Mutating a nanobody against a DsrE/DsrF-like protein

The target was a DsrE/DsrF-like family protein from Succinivibrionaceae, or possibly one domain of it. Nothing here was made or measured in a laboratory: all structures and binding effects are computational predictions.

Target sequence: MILIVISSSPVIDNLYEQGIETALNLADAEIDVSVLIEGEFLNCVEANPQCTGAKKLGQCKLYEVSVYSQSKVDLPFVKAIDTANLQQQASKIVVF

Starting nanobody: EVQLVESGGGLVQAGGSLRLSCVASGITVSTADLAWYRQPPGNERDWVATIDTTIISYADSVKGRFTVSRDNAKNTLYLQMNSLEPEDTATYYCWDYDRDIWGQGTLVTVSS

Folding the sequences together gives this model.
Amino acid sequence: MILIVISSSPVIDNLYEQGIETALNLADAEIDVSVLIEGEFLNCVEANPQCTGAKKLGQCKLYEVSVYSQSKVDLPFVKAIDTANLQQQASKIVVF
Amino acid sequence: EVQLVESGGGLVQAGGSLRLSCVASGITVSTADLAWYRQPPGNERDWVATIDTTIISYADSVKGRFTVSRDNAKNTLYLQMNSLEPEDTATYYCWDYDRDIWGQGTLVTVSS
Repeated sequence: MILIVISSSPVIDNLYEQGIETALNLADAEIDVSVLIEGEFLNCVEANPQCTGAKKLGQCKLYEVSVYSQSKVDLPFVKAIDTANLQQQASKIVVF
Repeated sequence: EVQLVESGGGLVQAGGSLRLSCVASGITVSTADLAWYRQPPGNERDWVATIDTTIISYADSVKGRFTVSRDNAKNTLYLQMNSLEPEDTATYYCWDYDRDIWGQGTLVTVSS
């Protein structure tokens, strides 16, 4: 599976959008892809589950792309995980 | 209508074992994204384990002691708990990520 890591701050630039769009494009191509949120992106989602970054992340649910986090967030579709185990499952990791 | 019903909790001595069951209706356990959570007395719910089609993952506090499994014929999710400690005392819940539904919980009490 390809793992797309979203870690950049959603208030500084649009890099998180590029990461999410990459995951959606891979899913459209029927490639096994998952999303992991962490870093500044996760901090923003934890602080405000209604922020623009969290809303964009909701597109992954629509496309049935699994979304993981090491921390519980107030977005039900985001699955709690041990991030080391998830990274070990990945054949390629791409960070945004 | 979707329901999750936990069972198998009880009183057990430290070092003992229990197996919890979560029987589902209205969803198919073999394809569902499911979790076990627990709520110690007077505390918030803590994540225990996640199972989906990609991964089975455990919280650090239970790794090596707890094992999640599915029985597709019985549409049931299991939590096998070994080497139980007093800190494992909690109400255990199963949860469906996609539908945001919880079971009613089953109480596990581990005595020293």

Residues are numbered sequentially along each chain, not by an antibody scheme. The starting binder lay along the target loop from P76 to D82. Its D33 (CDR1) and D52 (CDR2) formed salt bridges with target K79, while T50 (CDR2) and Y97 (CDR3) hydrogen-bonded to the backbone of target A80. Binder I55 rested against target Y68, I81 and a neighbouring helix, and binder W95 and D100 against target P76. The framework contributed too, with W47 against target A80 and I81.

1. With T28N/T54K, the binder was predicted to bind better. Position 28 in CDR1 had no lasting contact before or after. In CDR2, T54 had only grazed the target, whereas the longer, positive K54 formed a salt bridge with target D32 and hydrogen bonds to S34 and the V33 backbone. The lysine was the likelier cause, though it was not tested alone. Both mutations were carried forward.

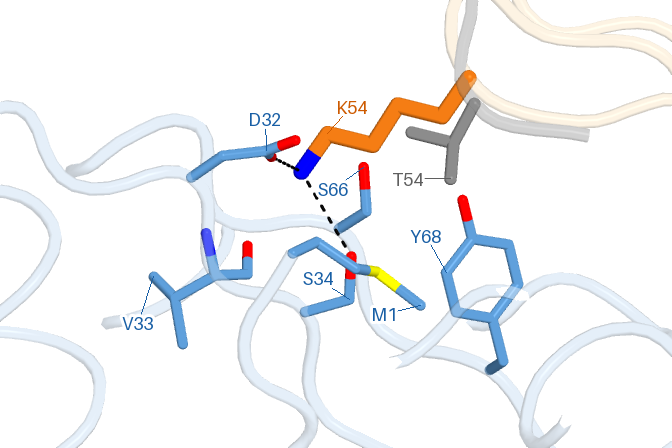
T54K near target D32, V33 and S34, with the old side chain gray, the new one orange and target residues blue. In every panel, a dashed line is a polar contact in that particular model; the discussion ignores those that don't recur across predictions.

2. I55L left the modelled interaction about as strong as before. Isoleucine at this CDR2 position had touched target Y68, I81, N85, L86 and Q89, while leucine kept only Y68. The contacts do not explain why that loss cost so little. I55 stayed.

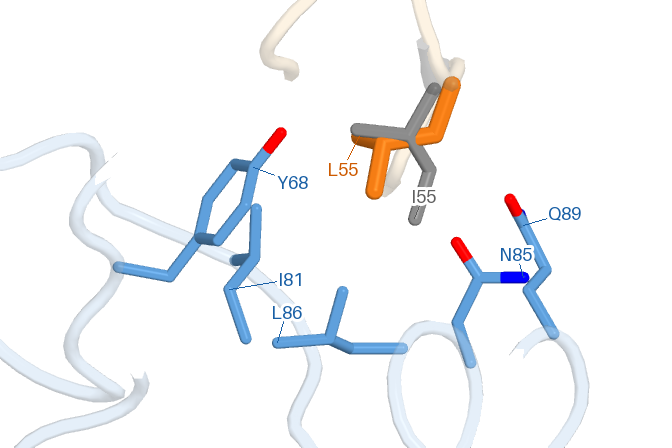
I55L beside target Y68, I81 and L86.

3. K54T/I55G made the modelled interaction far weaker, and no reliable bound arrangement emerged. It removed both the lysine that paired with target D32 and the hydrophobic side chain against target Y68 and I81. Since the starting design had docked with T54, the glycine probably did part of the damage. The pair was discarded.

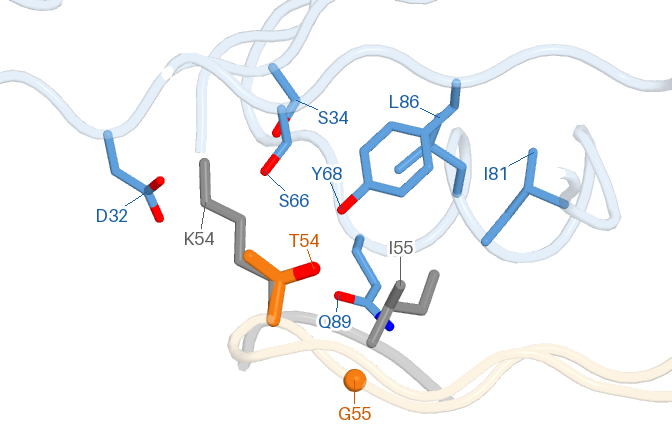
K54T/I55G laid onto the earlier design's pose, near target D32, S34, Y68 and I81.

4. The I55T/Y97I variant was predicted to bind far worse and could not be placed with confidence. Threonine put a smaller, polar group on a largely hydrophobic patch. Isoleucine replaced the CDR3 tyrosine that had lain against target V78 and K79 and bonded to the A80 backbone. Either could have been responsible, and neither was kept.

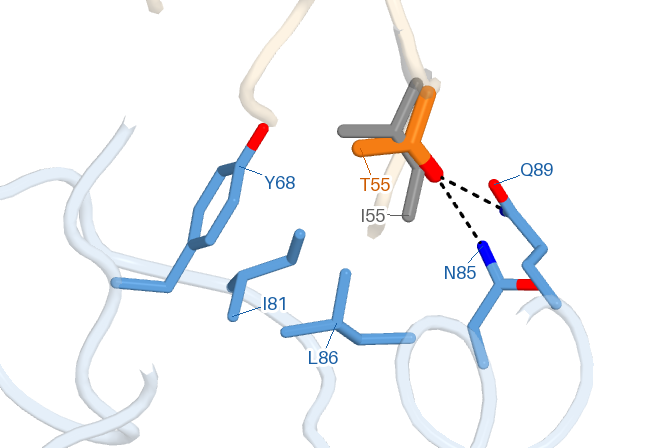
I55T facing target Y68, I81 and L86.

5. For T50S/Y58G, predicted binding was far worse, with no dependable model of the complex. In CDR2, T50 had bonded to the target A80 backbone, while Y58 had only brushed target D82. Serine lacks threonine's methyl group and glycine adds flexibility, so either might have loosened this part of the binder. Both were dropped.

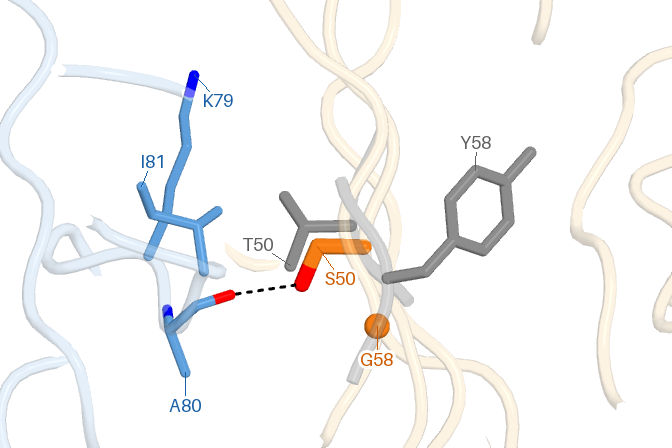
T50S/Y58G, with target K79, A80 and I81.

6. D100Y strengthened the modelled interaction. The CDR3 aspartate had touched only target P76, but tyrosine spread across K61, P76 and F77 and hydrogen-bonded to K61. An aromatic ring suits a surface of proline, phenylalanine and lysine's hydrocarbon stem, which apparently outweighed a lost contact between binder Y37 and target K72. This became the best design so far.

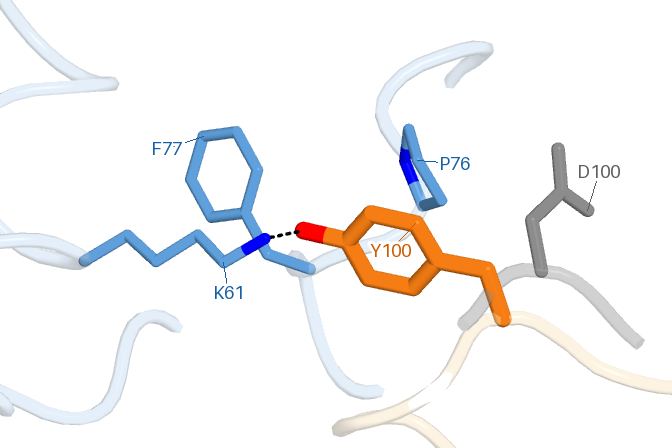
D100Y beside target K61, P76 and F77.

7. I55L/W95Y was predicted to bind better. L55 lay against target Y68, I81 and L86, and binder S57 picked up the contact with target N85 that position 55 gave up. In CDR3, W95 had simply rested on target P76, whereas Y95 hydrogen-bonded to its backbone. The earlier neutral result for I55L points toward the tyrosine, although the background had since changed. Both mutations were retained.

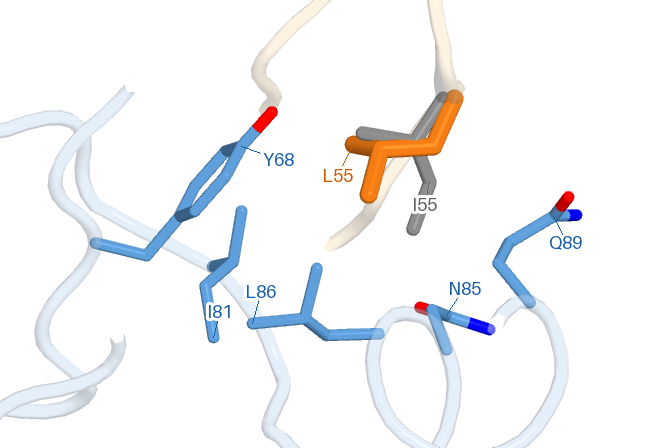
I55L among target Y68, I81, N85 and L86.

8. Under D33E/Y95F, the modelled interaction got weaker. E33 preserved the salt bridge to target K79. F95, having no hydroxyl, lost the bond to the target P76 backbone and leaned on K72 instead. Binder L55 and S57 also lost contacts with the target helix, despite gains elsewhere. The missing hydroxyl is a plausible cause, but the longer acid may have contributed. Neither was adopted.

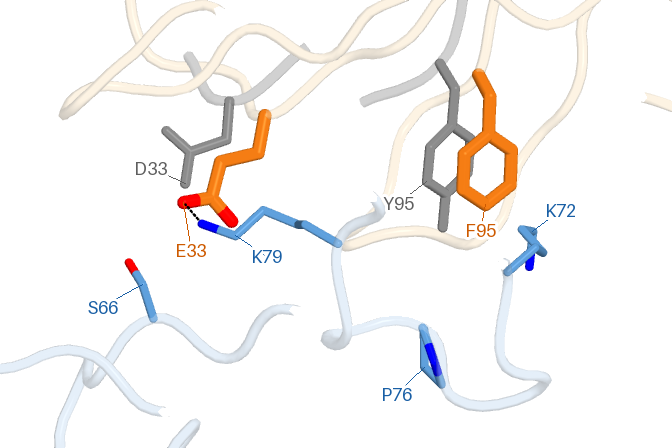
D33E/Y95F near target K72, P76 and K79.

9. T50S on its own was predicted to bind far worse. Serine hardly reached target A80, and the backbone hydrogen bond disappeared, as did the bond from binder K54 to target V33. Both side chains carry a hydroxyl, so threonine's methyl group probably held it in position. This mutation could also have accounted for much of the loss in variant 5. T50 remained.

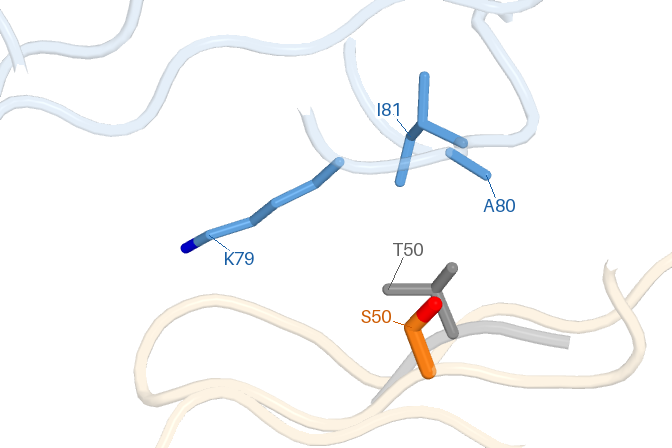
T50S next to target K79, A80 and I81.

10. Predicted binding was worse with D52E/L55I. E52 still bonded to target Y68 and paired with K79, but I55 no longer touched Y68, and binder K54 lost its bond to the target V33 backbone. Because isoleucine had served well earlier, the longer acid may have nudged CDR2 out of place, though the two effects were not separated. D52 and L55 stayed.

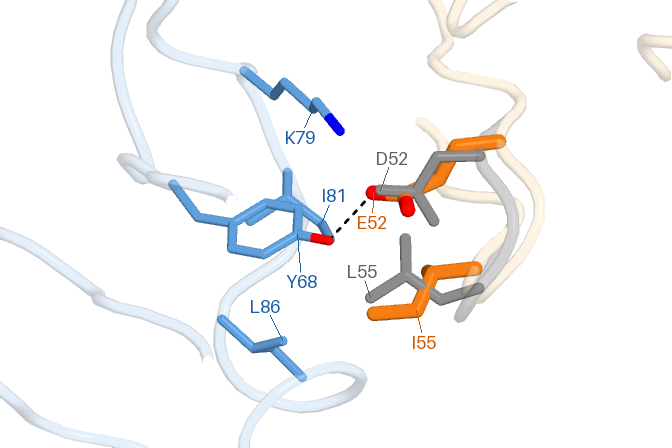
D52E/L55I against target Y68, K79, I81 and L86.

11. Y100F made no appreciable difference to predicted binding. Phenylalanine covered target K61, P76 and F77 just as tyrosine did, and Y100 had by then lost its hydrogen bond to K61. The ring therefore seems to matter here more than the hydroxyl. The best design so far kept Y100.

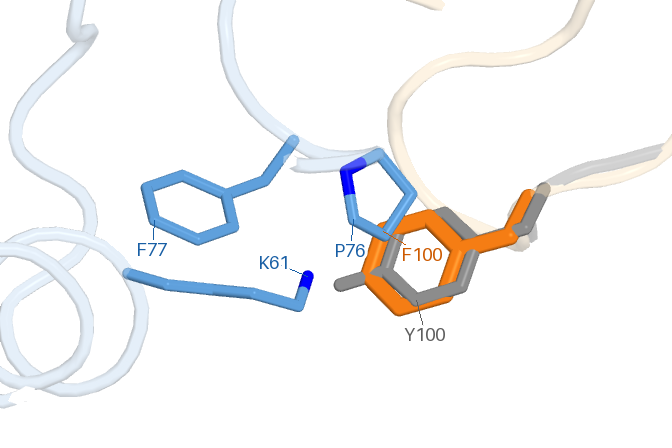
Y100F beside target K61, P76 and F77.

12. The modelled interaction became far weaker with D52F. The ring touched target Y68, K79 and I81, but could replace neither the hydrogen bond to Y68 nor the salt bridge to K79. Nearby, binder K54 lost its bonds to target V33 and S34. Added hydrophobic contact apparently could not repay the loss of these polar partners, and D52 was kept.

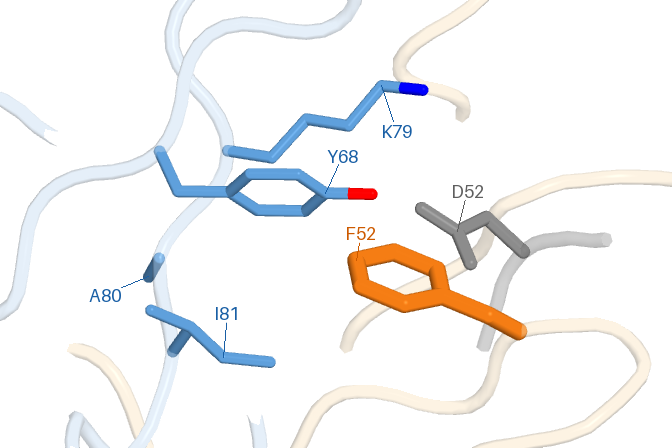
D52F among target Y68, K79, A80 and I81.

13. D33N/K54E was predicted to bind worse. N33 still hydrogen-bonded to target K79 but, being neutral, formed no salt bridge. E54 gave up all of the lysine's bonds and put a negative charge near target D32. Both mutations spoiled a charge pairing, so either or both could explain the result. Neither went forward.

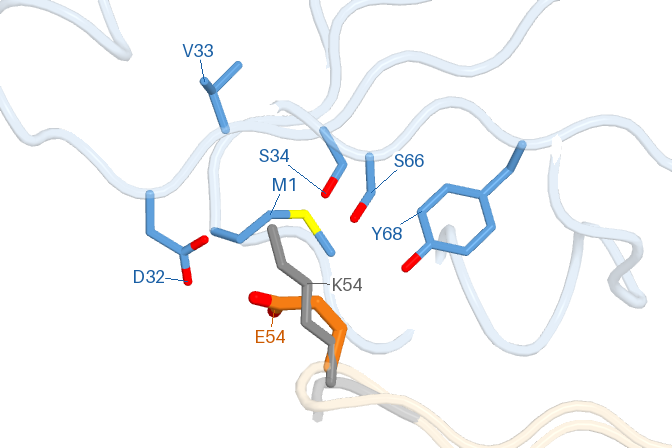
K54E near target D32, V33 and S34.

14. After D98I, the modelled interaction was essentially unchanged. This CDR3 aspartate had only skimmed target K61, and isoleucine made no persistent contact, suggesting that the position lay outside the working interface. D98 was left in place.

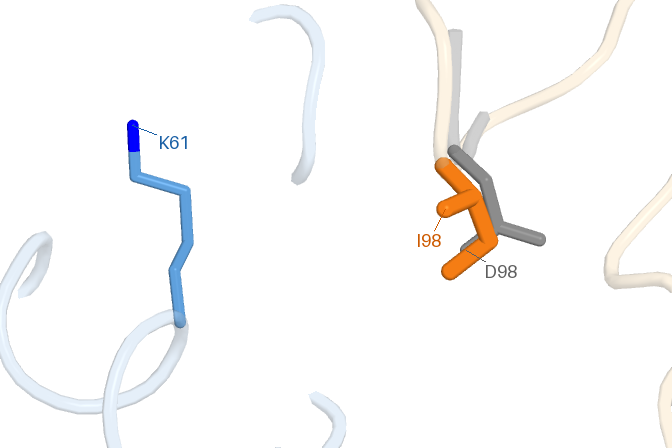
D98I, with target K61.

15. S57H/Y97Q was predicted to bind far worse, yielding no trustworthy pose. The small CDR2 serine had fitted against target I81 and bonded to N85 and the D82 backbone, where histidine may have been too bulky. Glutamine removed the ring that had covered target V78 and K79. Their shares of the loss are unknown, and both were rejected.

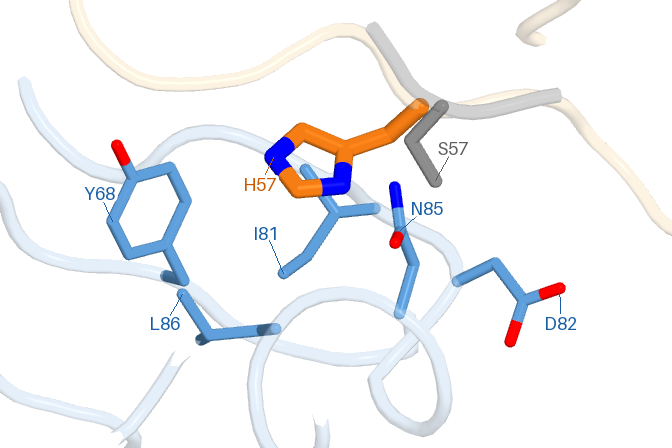
S57H near target I81, D82 and N85.

16. T50F/S57L left the modelled interaction far weaker, with no convincing placement on the target. Two small hydroxyl-bearing side chains, previously bonded to target A80, D82 and N85, became larger hydrophobic ones. Crowding and lost hydrogen bonds are both likely explanations. The pair was set aside.

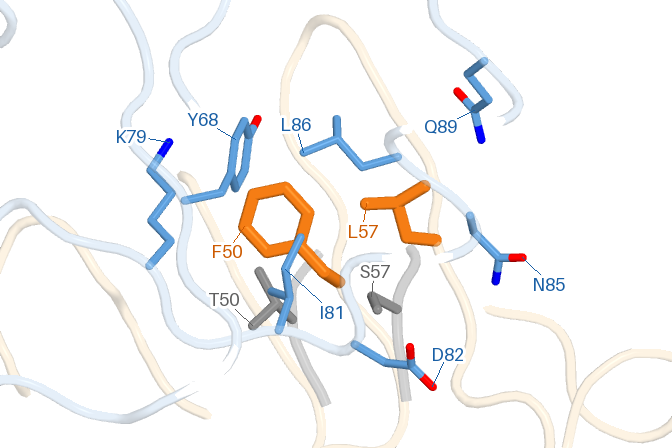
T50F/S57L beside target K79, I81, D82 and N85.

The best design overall was variant 7, carrying T28N/T54K/I55L/W95Y/D100Y. It was predicted to bind far better than the start, and its interface was modelled with confidence.

Final nanobody: EVQLVESGGGLVQAGGSLRLSCVASGINVSTADLAWYRQPPGNERDWVATIDTKLISYADSVKGRFTVSRDNAKNTLYLQMNSLEPEDTATYYCYDYDRYIWGQGTLVTVSS

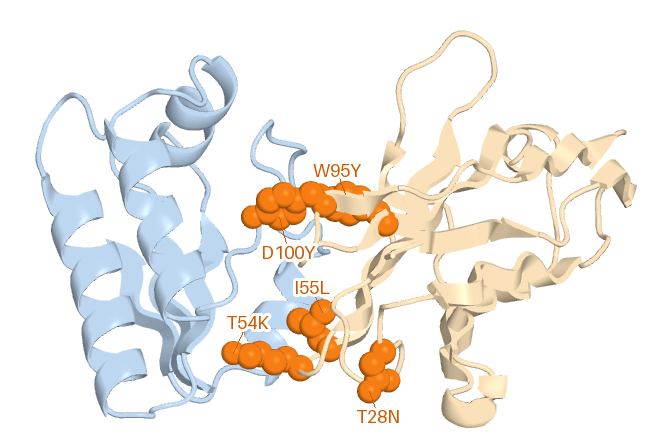
The final complex, with the target pale blue, the binder pale orange and side chains that differ from the start as orange spheres.

The predictions favored a binder that follows the target's P76–D82 loop with closely fitted polar groups. These were threonine at binder position 50 for the A80 backbone, serine at 57 for D82 and N85, and tyrosines at 95 and 97 for the P76 and A80 backbone, although 57, 95 and 97 were only changed alongside other mutations. Charges were best matched, with aspartates at binder 33 and 52 around target K79 and lysine at 54 facing target D32. Hydrophobic contact was favored at binder 55, as leucine or isoleucine near target I81 and L86, and at 100, as tyrosine or phenylalanine over target K61, P76 and F77. Binder positions 28 and 98 made little or no contact.

The clearest things to avoid, according to the predictions, were serine at binder 50 and phenylalanine at 52. Paired mutations also cautioned against an acid at 54, a tiny or polar residue at 55, bulk at 50 or 57, and losing the tyrosine at 95 or 97.